# Swaps in a minibinder against a DUF302 domain protein

Target, a DUF302 domain-containing protein from Alphaproteobacteria: MTKAALQTVAFSESGTAATSFQRALSSTLPVEEIVTRLKDRILAADLWVLHEINPQMLLHRGGYDIGPARQILFFHPRLMSRLLAADSAALLEVPLKFAVIGFREGRTELRWLDPGKAFARYRSPALAALGDELADVCESIVAGLDP

Starting binder, 94 residues: SSPEEARRIALRMIRELKRLIEETQRSGSIEDLQKVIGTIVKLEEGRPAPIRRILNRMGQIALDAANAGDPEVMAKALEALMEYAEEVQRMLEQ

Backbone model:
Amino acid sequence: MTKAALQTVAFSESGTAATSFQRALSSTLPVEEIVTRLKDRILAADLWVLHEINPQMLLHRGGYDIGPARQILFFHPRLMSRLLAADSAALLEVPLKFAVIGFREGRTELRWLDPGKAFARYRSPALAALGDELADVCESIVAGLDP
Amino acid sequence: SSPEEARRIALRMIRELKRLIEETQRSGSIEDLQKVIGTIVKLEEGRPAPIRRILNRMGQIALDAANAGDPEVMAKALEALMEYAEEVQRMLEQ
Repeated sequence: MTKAALQTVAFSESGTAATSFQRALSSTLPVEEIVTRLKDRILAADLWVLHEINPQMLLHRGGYDIGPARQILFFHPRLMSRLLAADSAALLEVPLKFAVIGFREGRTELRWLDPGKAFARYRSPALAALGDELADVCESIVAGLDP
Repeated sequence: SSPEEARRIALRMIRELKRLIEETQRSGSIEDLQKVIGTIVKLEEGRPAPIRRILNRMGQIALDAANAGDPEVMAKALEALMEYAEEVQRMLEQ
């Protein structure tokens, strides 16, 4: 009876489908440890965690059983002011986000949109420069996750 | 513009921040907490990294409290904010 209460949904095993606009890295650390480290390193980079979305919890409430997944949305008012002054149309691109998925074999995968590529699609040199700066910040944040 | 003048301005701002925290403790209002957040953002600009990191953590605490919408969470957050504000003040007075 209890086993039949949830519908199990397995994550697809594409793992190799890196895209030109995403950055990705793998770790043997569990999702919760990666999330904890991400939040600490976002704060150390003078940014704020604005929201945390837990798809596993949300789907469980809807009757689905999935592996761990988390989305961490982050930014800061000083960067928002720079972005809006450079090109208000780019509000769509923020907050920035890390997506973390735990697979059954014990691999954790972290993905994020490359802000350098995302912001370069706008025709503002100031926005392109901000995108490059944030790409470096994201790389610095993730470089220390699994030393 | 001088380092000493910048320090005096920061000390004035941290005292104002502490006053705003106390007002928010009395009112319990989100509007007052947003003034606290705004003052943290302004004070953060141009600070040396050790001070900026504490102020950034304070901003995170205040943001989390505003998003929670729970009076007990807000009260605990304001206590923590006062402790951090006092630490920042001590660092500025060195």

The site on the target centered on a strand formed by Trp48, Val49 and Leu50. Around it lay the loop residues Asp46, Leu47 and His76 and the helical residues Leu43, Ala44, Pro77 and Arg78. The binder faced this surface with helices 2 and 3.

All structures and effects described here came from computational prediction, and none was measured. Each design was made from, and compared with, the best one so far, called the working design.

## 1. Asn67→Leu

Binder Asn67, in helix 3, only grazed target Leu50. Leucine was predicted to be tolerated, and the working design stayed as it was. The new side chain hardly reached Leu50 either, so its hydrophobicity probably went unused. Elsewhere, binder Glu45 came to rest against target Arg78.

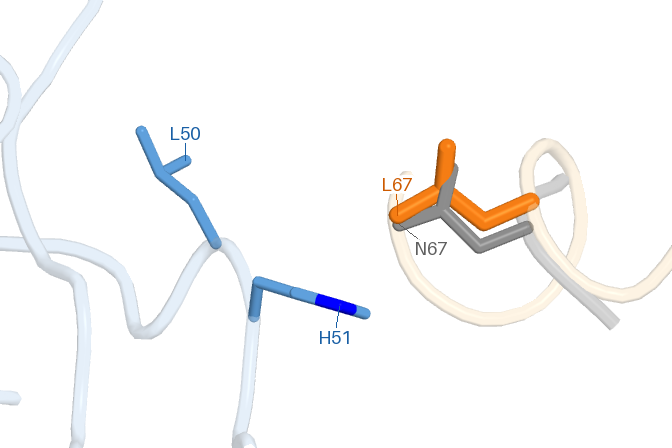
Asn67→Leu near target Leu50 and His51, with the old side chain in gray, the new one in orange and target residues in blue. Only one of the repeated predictions is pictured each time, with dashes for its possible hydrogen bonds; the text goes by what most predictions agree on, which may be fewer bonds.

## 2. Lys35→Ala

Lys35, in binder helix 2, had no lasting contact with the target. Trimming it was computed to be neutral, and the swap was not kept. Alanine made no steady contact either, as suits a position outside the interface.

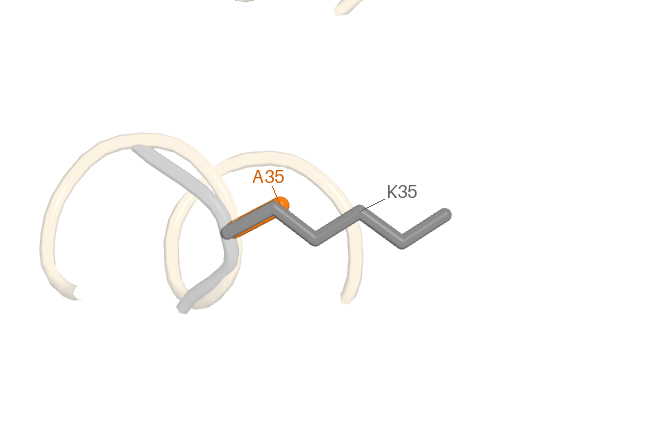
Lys35→Ala, with no target residue near enough to draw.

## 3. Arg12→Glu

Binder Arg12 sat in helix 1, clear of the target. The charge reversal was expected neither to help nor to hurt and was set aside. Glutamate also stayed clear, which likely made its charge unimportant. A hydrogen bond appeared between binder Asn67 and the target Leu50 backbone, without evident benefit.

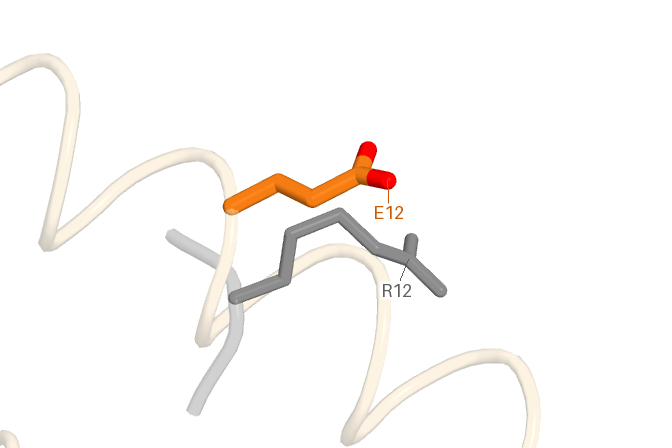
Arg12→Glu, too far from the target for any of its residues to be shown.

## 4. Asn56→Gln

Binder Asn56, in helix 3, lay against target Asp46 and hydrogen-bonded to Trp48 and the backbones of Leu43 and Leu47. Its own backbone also bonded to Trp48. Glutamine was predicted to be severely damaging and was dropped. The binder could no longer be placed reliably. Since the amide group was preserved, the extra methylene may have been too much for a snug space.

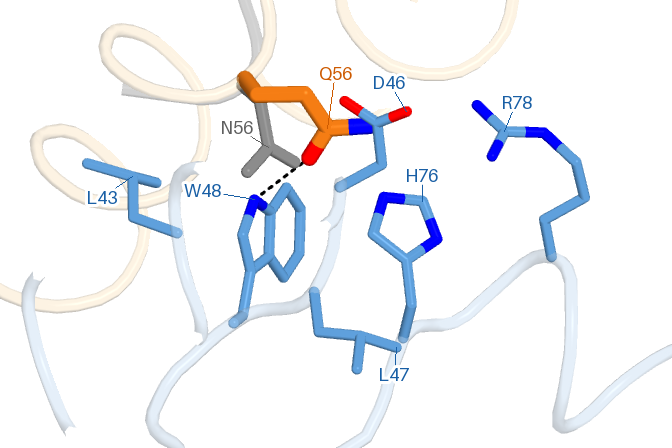
Asn56→Gln among target Leu43, Asp46, Leu47, Trp48, His76 and Arg78.

## 5. Glu44→Phe

In binder helix 2, Glu44 formed a salt bridge with target Arg78 and a hydrogen bond with His76. The swap was computed to be about neutral, leaving the working design unchanged. Phenylalanine gave up these polar links and leaned against target Asp46 and Arg78, so its packing may have offset the loss.

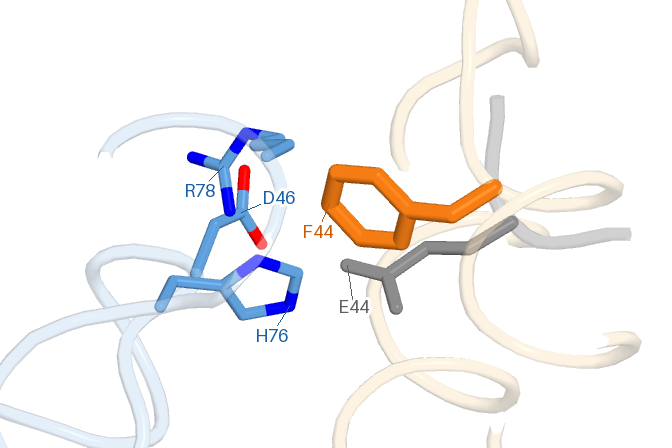
Glu44→Phe beside target Asp46, His76 and Arg78.

## 6. Arg53→His

Arg53, in binder helix 3, just brushed target Asp46. Histidine was predicted to be advantageous, and this became the working design. His53 hydrogen-bonded to Asp46. The shorter, less flexible side chain probably held a donor nearer the carboxylate than arginine had.

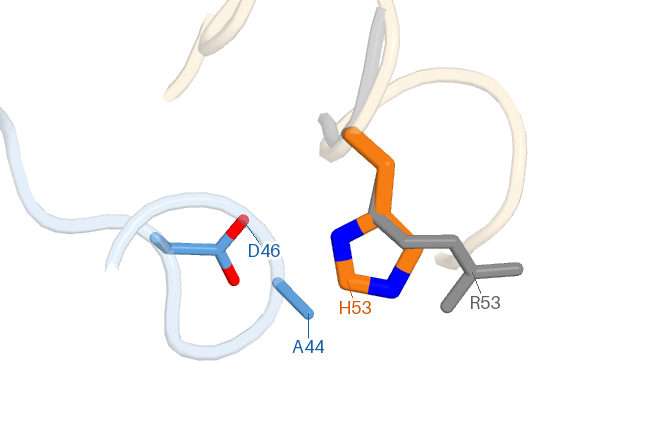
Arg53→His next to target Ala44 and Asp46.

## 7. Asn56→Tyr

Binder Asn56 still lay against target Asp46, with hydrogen bonds to Leu43, Leu47 and Trp48. Tyrosine was expected to hurt and was not adopted. It touched target Asp46 and His76, but kept only the hydrogen bond from its backbone to Trp48. Binder His53 lost its bond to Asp46, Arg52 lost its packing there, and Glu44 no longer sat near that like charge. The large ring apparently unsettled its neighbors.

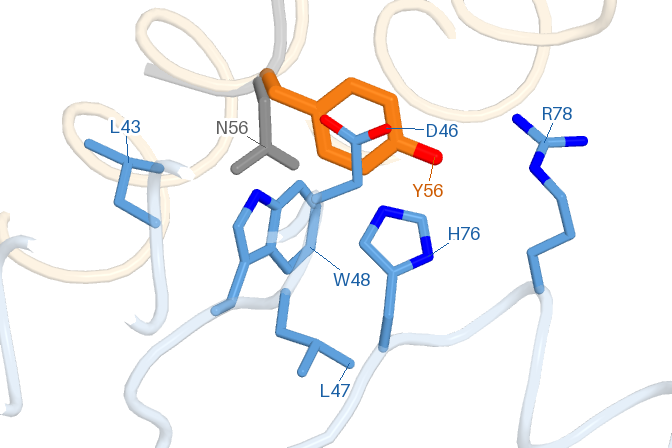
Asn56→Tyr with target Leu43, Asp46, Leu47, Trp48, His76 and Arg78.

## 8. Arg52→Glu

Binder Arg52, in helix 3, rested against target Asp46 and formed a salt bridge with it. Reversing the charge was computed to be highly unfavorable, so arginine stayed. No dependable binding arrangement emerged. Glutamate would have replaced attraction to Asp46 with repulsion, a likely cause.

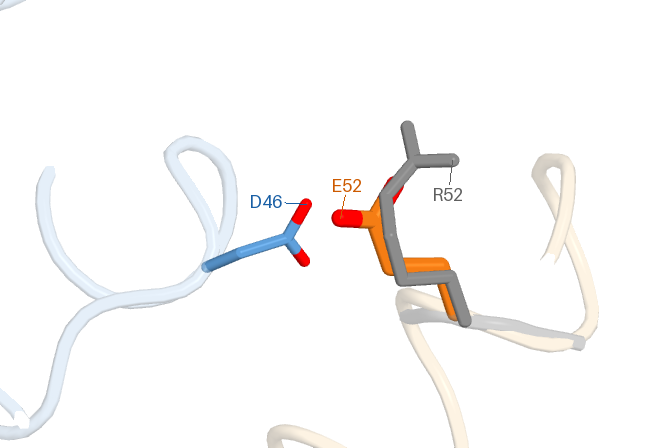
Arg52→Glu laid onto the earlier design's pose, beside target Asp46.

## 9. Asn56→Arg

This swap replaced binder Asn56, which was nestled among target Leu43, Asp46, Leu47 and Trp48. Arginine was expected to hurt badly and was discarded. The binder's position on the target became uncertain. A positive charge might have suited Asp46, but the long side chain probably lacked room.

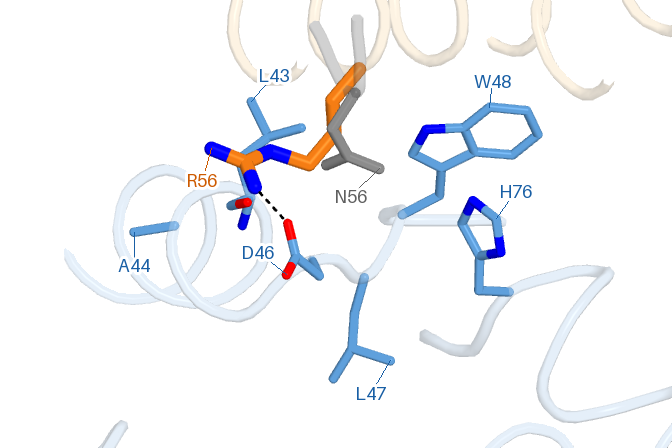
Asn56→Arg among target Leu43, Ala44, Asp46, Leu47, Trp48 and His76.

## 10. Glu44→Tyr

Binder Glu44 bonded to target His76 and Arg78, while sitting close to the like charge of Asp46. Tyrosine was predicted to be damaging, and glutamate was retained. The ring touched only Arg78. Binder Arg52 lost its packing against target Asp46, though Asn67 gained a bond to the target Leu50 backbone.

Losing the salt bridge could not be the whole explanation, because phenylalanine had been tolerated. The added hydroxyl may have fitted poorly, but the two rings were also tested in different working designs.

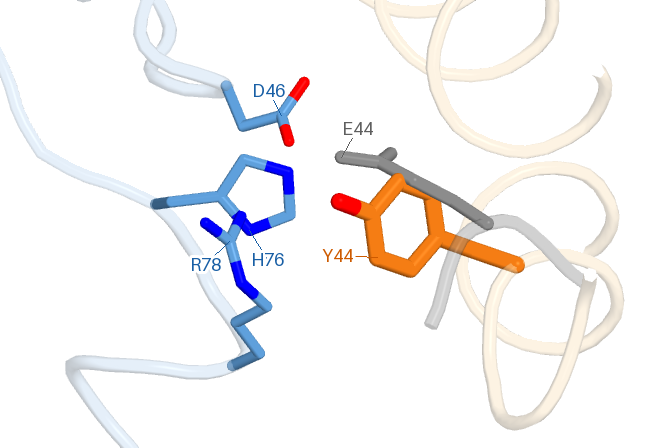
Glu44→Tyr near target Asp46, His76 and Arg78.

## 11. His53→Phe

Binder His53 hydrogen-bonded to target Asp46. Phenylalanine was computed to be strongly unfavorable and was not kept. The complex had no trustworthy arrangement. Arginine had managed without the hydrogen bond, so the trouble probably included setting a bulky nonpolar ring beside a carboxylate.

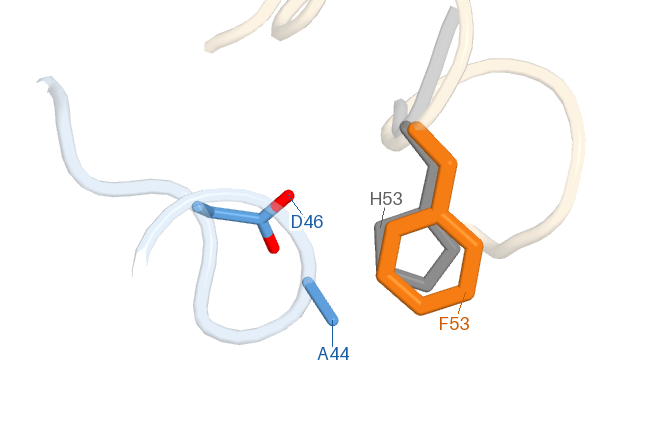
His53→Phe superimposed on the earlier design's pose, with target Ala44 and Asp46.

## 12. Asn56→Ser

Binder Asn56 touched target Asp46 and supplied hydrogen bonds to Leu43, Leu47 and Trp48. Serine was predicted to be tolerated, with no gain, so asparagine remained. Ser56 kept the Asp46 contact and the bond from its backbone to Trp48, but not the other hydrogen bonds. Binder Glu44 also ceased to sit near Asp46. Since every larger replacement had hurt, compactness seemed to matter more here than the amide's bonds.

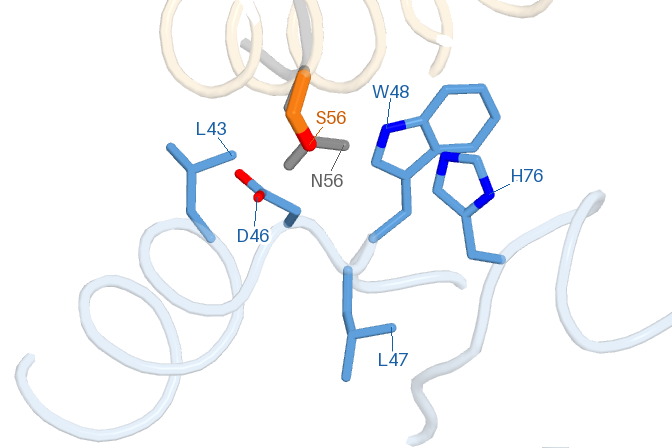
Asn56→Ser among target Leu43, Asp46, Leu47, Trp48 and His76.

## 13. Leu63→Tyr

Leu63, in binder helix 3, made hydrophobic contact with target Trp48 and Leu50. The swap was expected to hurt greatly, and leucine stayed. No convincing docked structure was obtained. A rigid ring with a polar tip may have been too large for the space between the helix and the target strand.

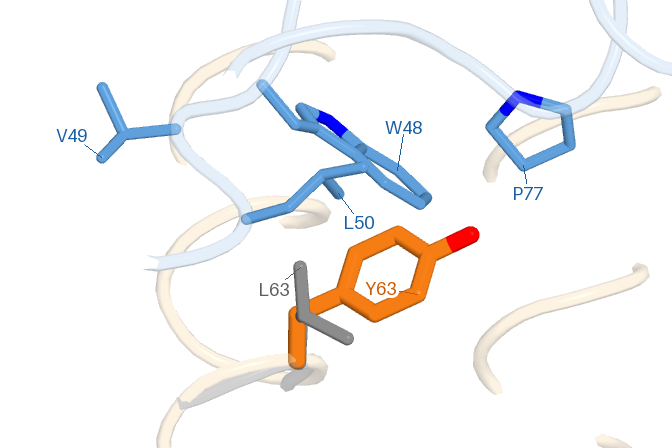
Leu63→Tyr placed on the earlier design's pose, facing target Trp48, Val49, Leu50 and Pro77.

## 14. Leu63→Gln

Here glutamine replaced binder Leu63 over target Trp48 and Leu50. It was computed to be unfavorable and was not carried forward. Gln63 still touched Trp48 but lost Leu50, and binder Ile37 lost contact with Trp48. Though similar in size to leucine, the polar side chain probably loosened this hydrophobic cluster.

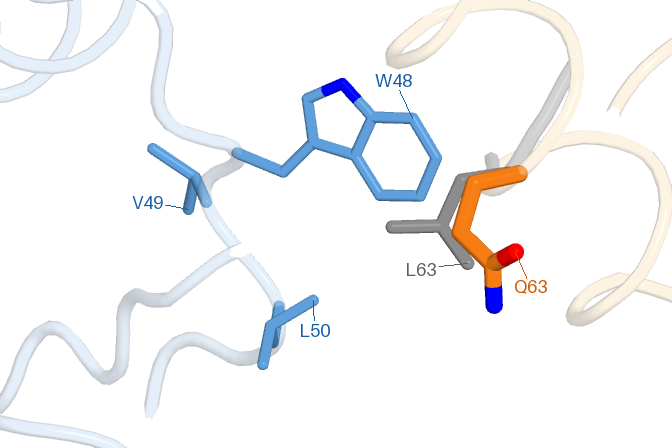
Leu63→Gln against target Trp48, Val49 and Leu50.

## 15. Leu63→Arg

Binder Leu63, lying across target Trp48 and Leu50, was next exchanged for arginine. This was predicted to be very damaging, and the working design stood. The binder had no well-defined placement. Length and charge both likely conflicted with a close-fitting nonpolar patch.

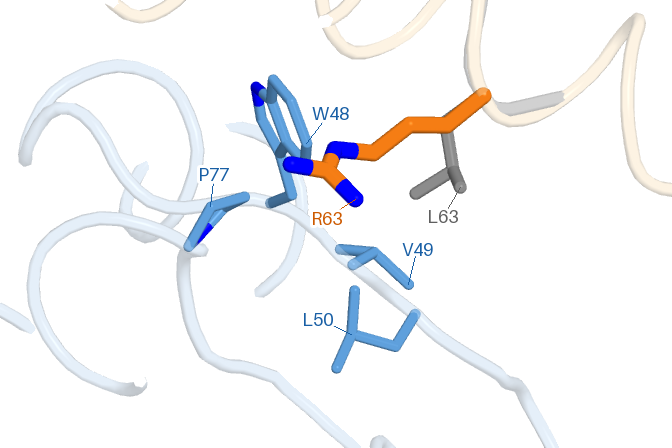
Leu63→Arg overlaid on the earlier design's pose, with target Trp48, Val49, Leu50 and Pro77.

## 16. Asn67→Gln

Binder Asn67 made only glancing contact with target Leu50. Glutamine was expected to help, and it joined His53 in the working design. Gln67 hydrogen-bonded to the Leu50 backbone. Its extra length probably eased a bond that asparagine made only in some designs and that a leucine side chain could not make.

Binder Glu45 also settled against target Arg78. The design gained despite losing the hydrogen bonds from binder Glu44 to target His76 and from binder Asn56 to the target Leu43 and Leu47 backbones.

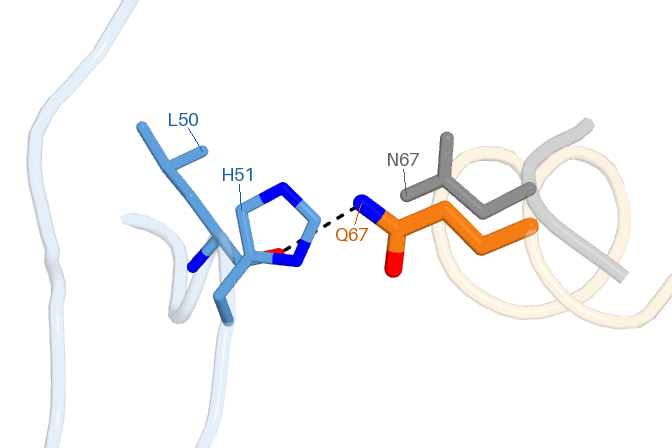
Asn67→Gln beside target Leu50 and His51.

## 17. Glu45→Asp

Glu45, in the binder loop after helix 2, lay against target Arg78 without forming a salt bridge. Shortening it was computed to be favorable, and the swap was kept. Asp45 held the contact and added a salt bridge to Arg78. With the charge unchanged, better placement of the carboxylate was the likely reason.

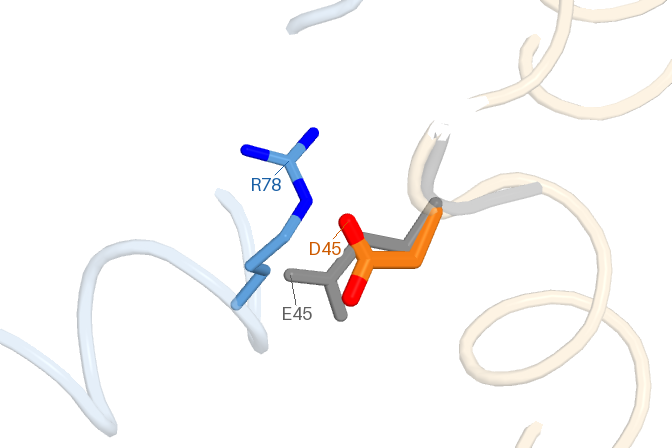
Glu45→Asp next to target Arg78.

## The final design and what the target wants

The best design carried Glu45→Asp + Arg53→His + Asn67→Gln. It was predicted to be far better than the start, with a confidently modelled interface.

Final binder: SSPEEARRIALRMIRELKRLIEETQRSGSIEDLQKVIGTIVKLEDGRPAPIRHILNRMGQIALDAAQAGDPEVMAKALEALMEYAEEVQRMLEQ

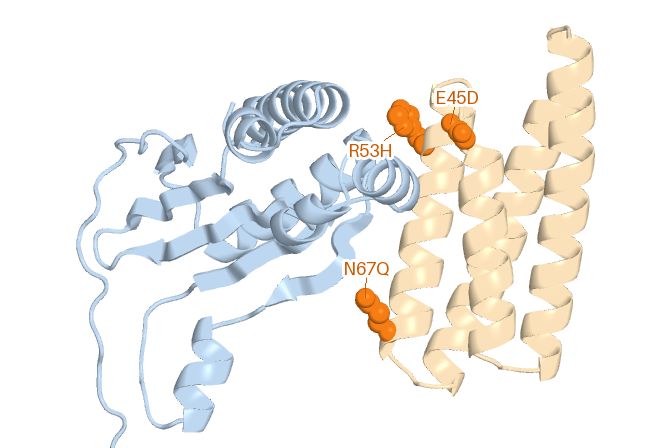
The whole final complex, with the target in pale blue, the binder in pale orange and side chains that differ from the start as orange spheres.

The predictions favored hydrophobic cover for target Trp48, supplied by binder Ile37, Val41 and Leu63, with Val41 also touching target Pro77 and Leu63 reaching target Leu50. Leucine suited position 63 better than the larger or more polar residues tried. Along the same target strand, binder Gln60 and Gln67 hydrogen-bonded to the backbones of Val49 and Leu50. Gln60, Ile37, Val41 and Arg57, which touched target Leu43, were never varied.

Around target Asp46, the predictions favored a positive charge at binder position 52, a hydrogen-bonding histidine at 53, and a compact asparagine or serine at 56. Target Arg78 was best met by a short acid at binder position 45, alongside Glu44, where phenylalanine was also tolerated.

The predictions argued against an acid at binder position 52, phenylalanine at 53, tyrosine at 44, long or bulky side chains at 56, and tyrosine, glutamine or arginine at 63. Swaps away from the interface, at binder positions 12 and 35, made little computed difference.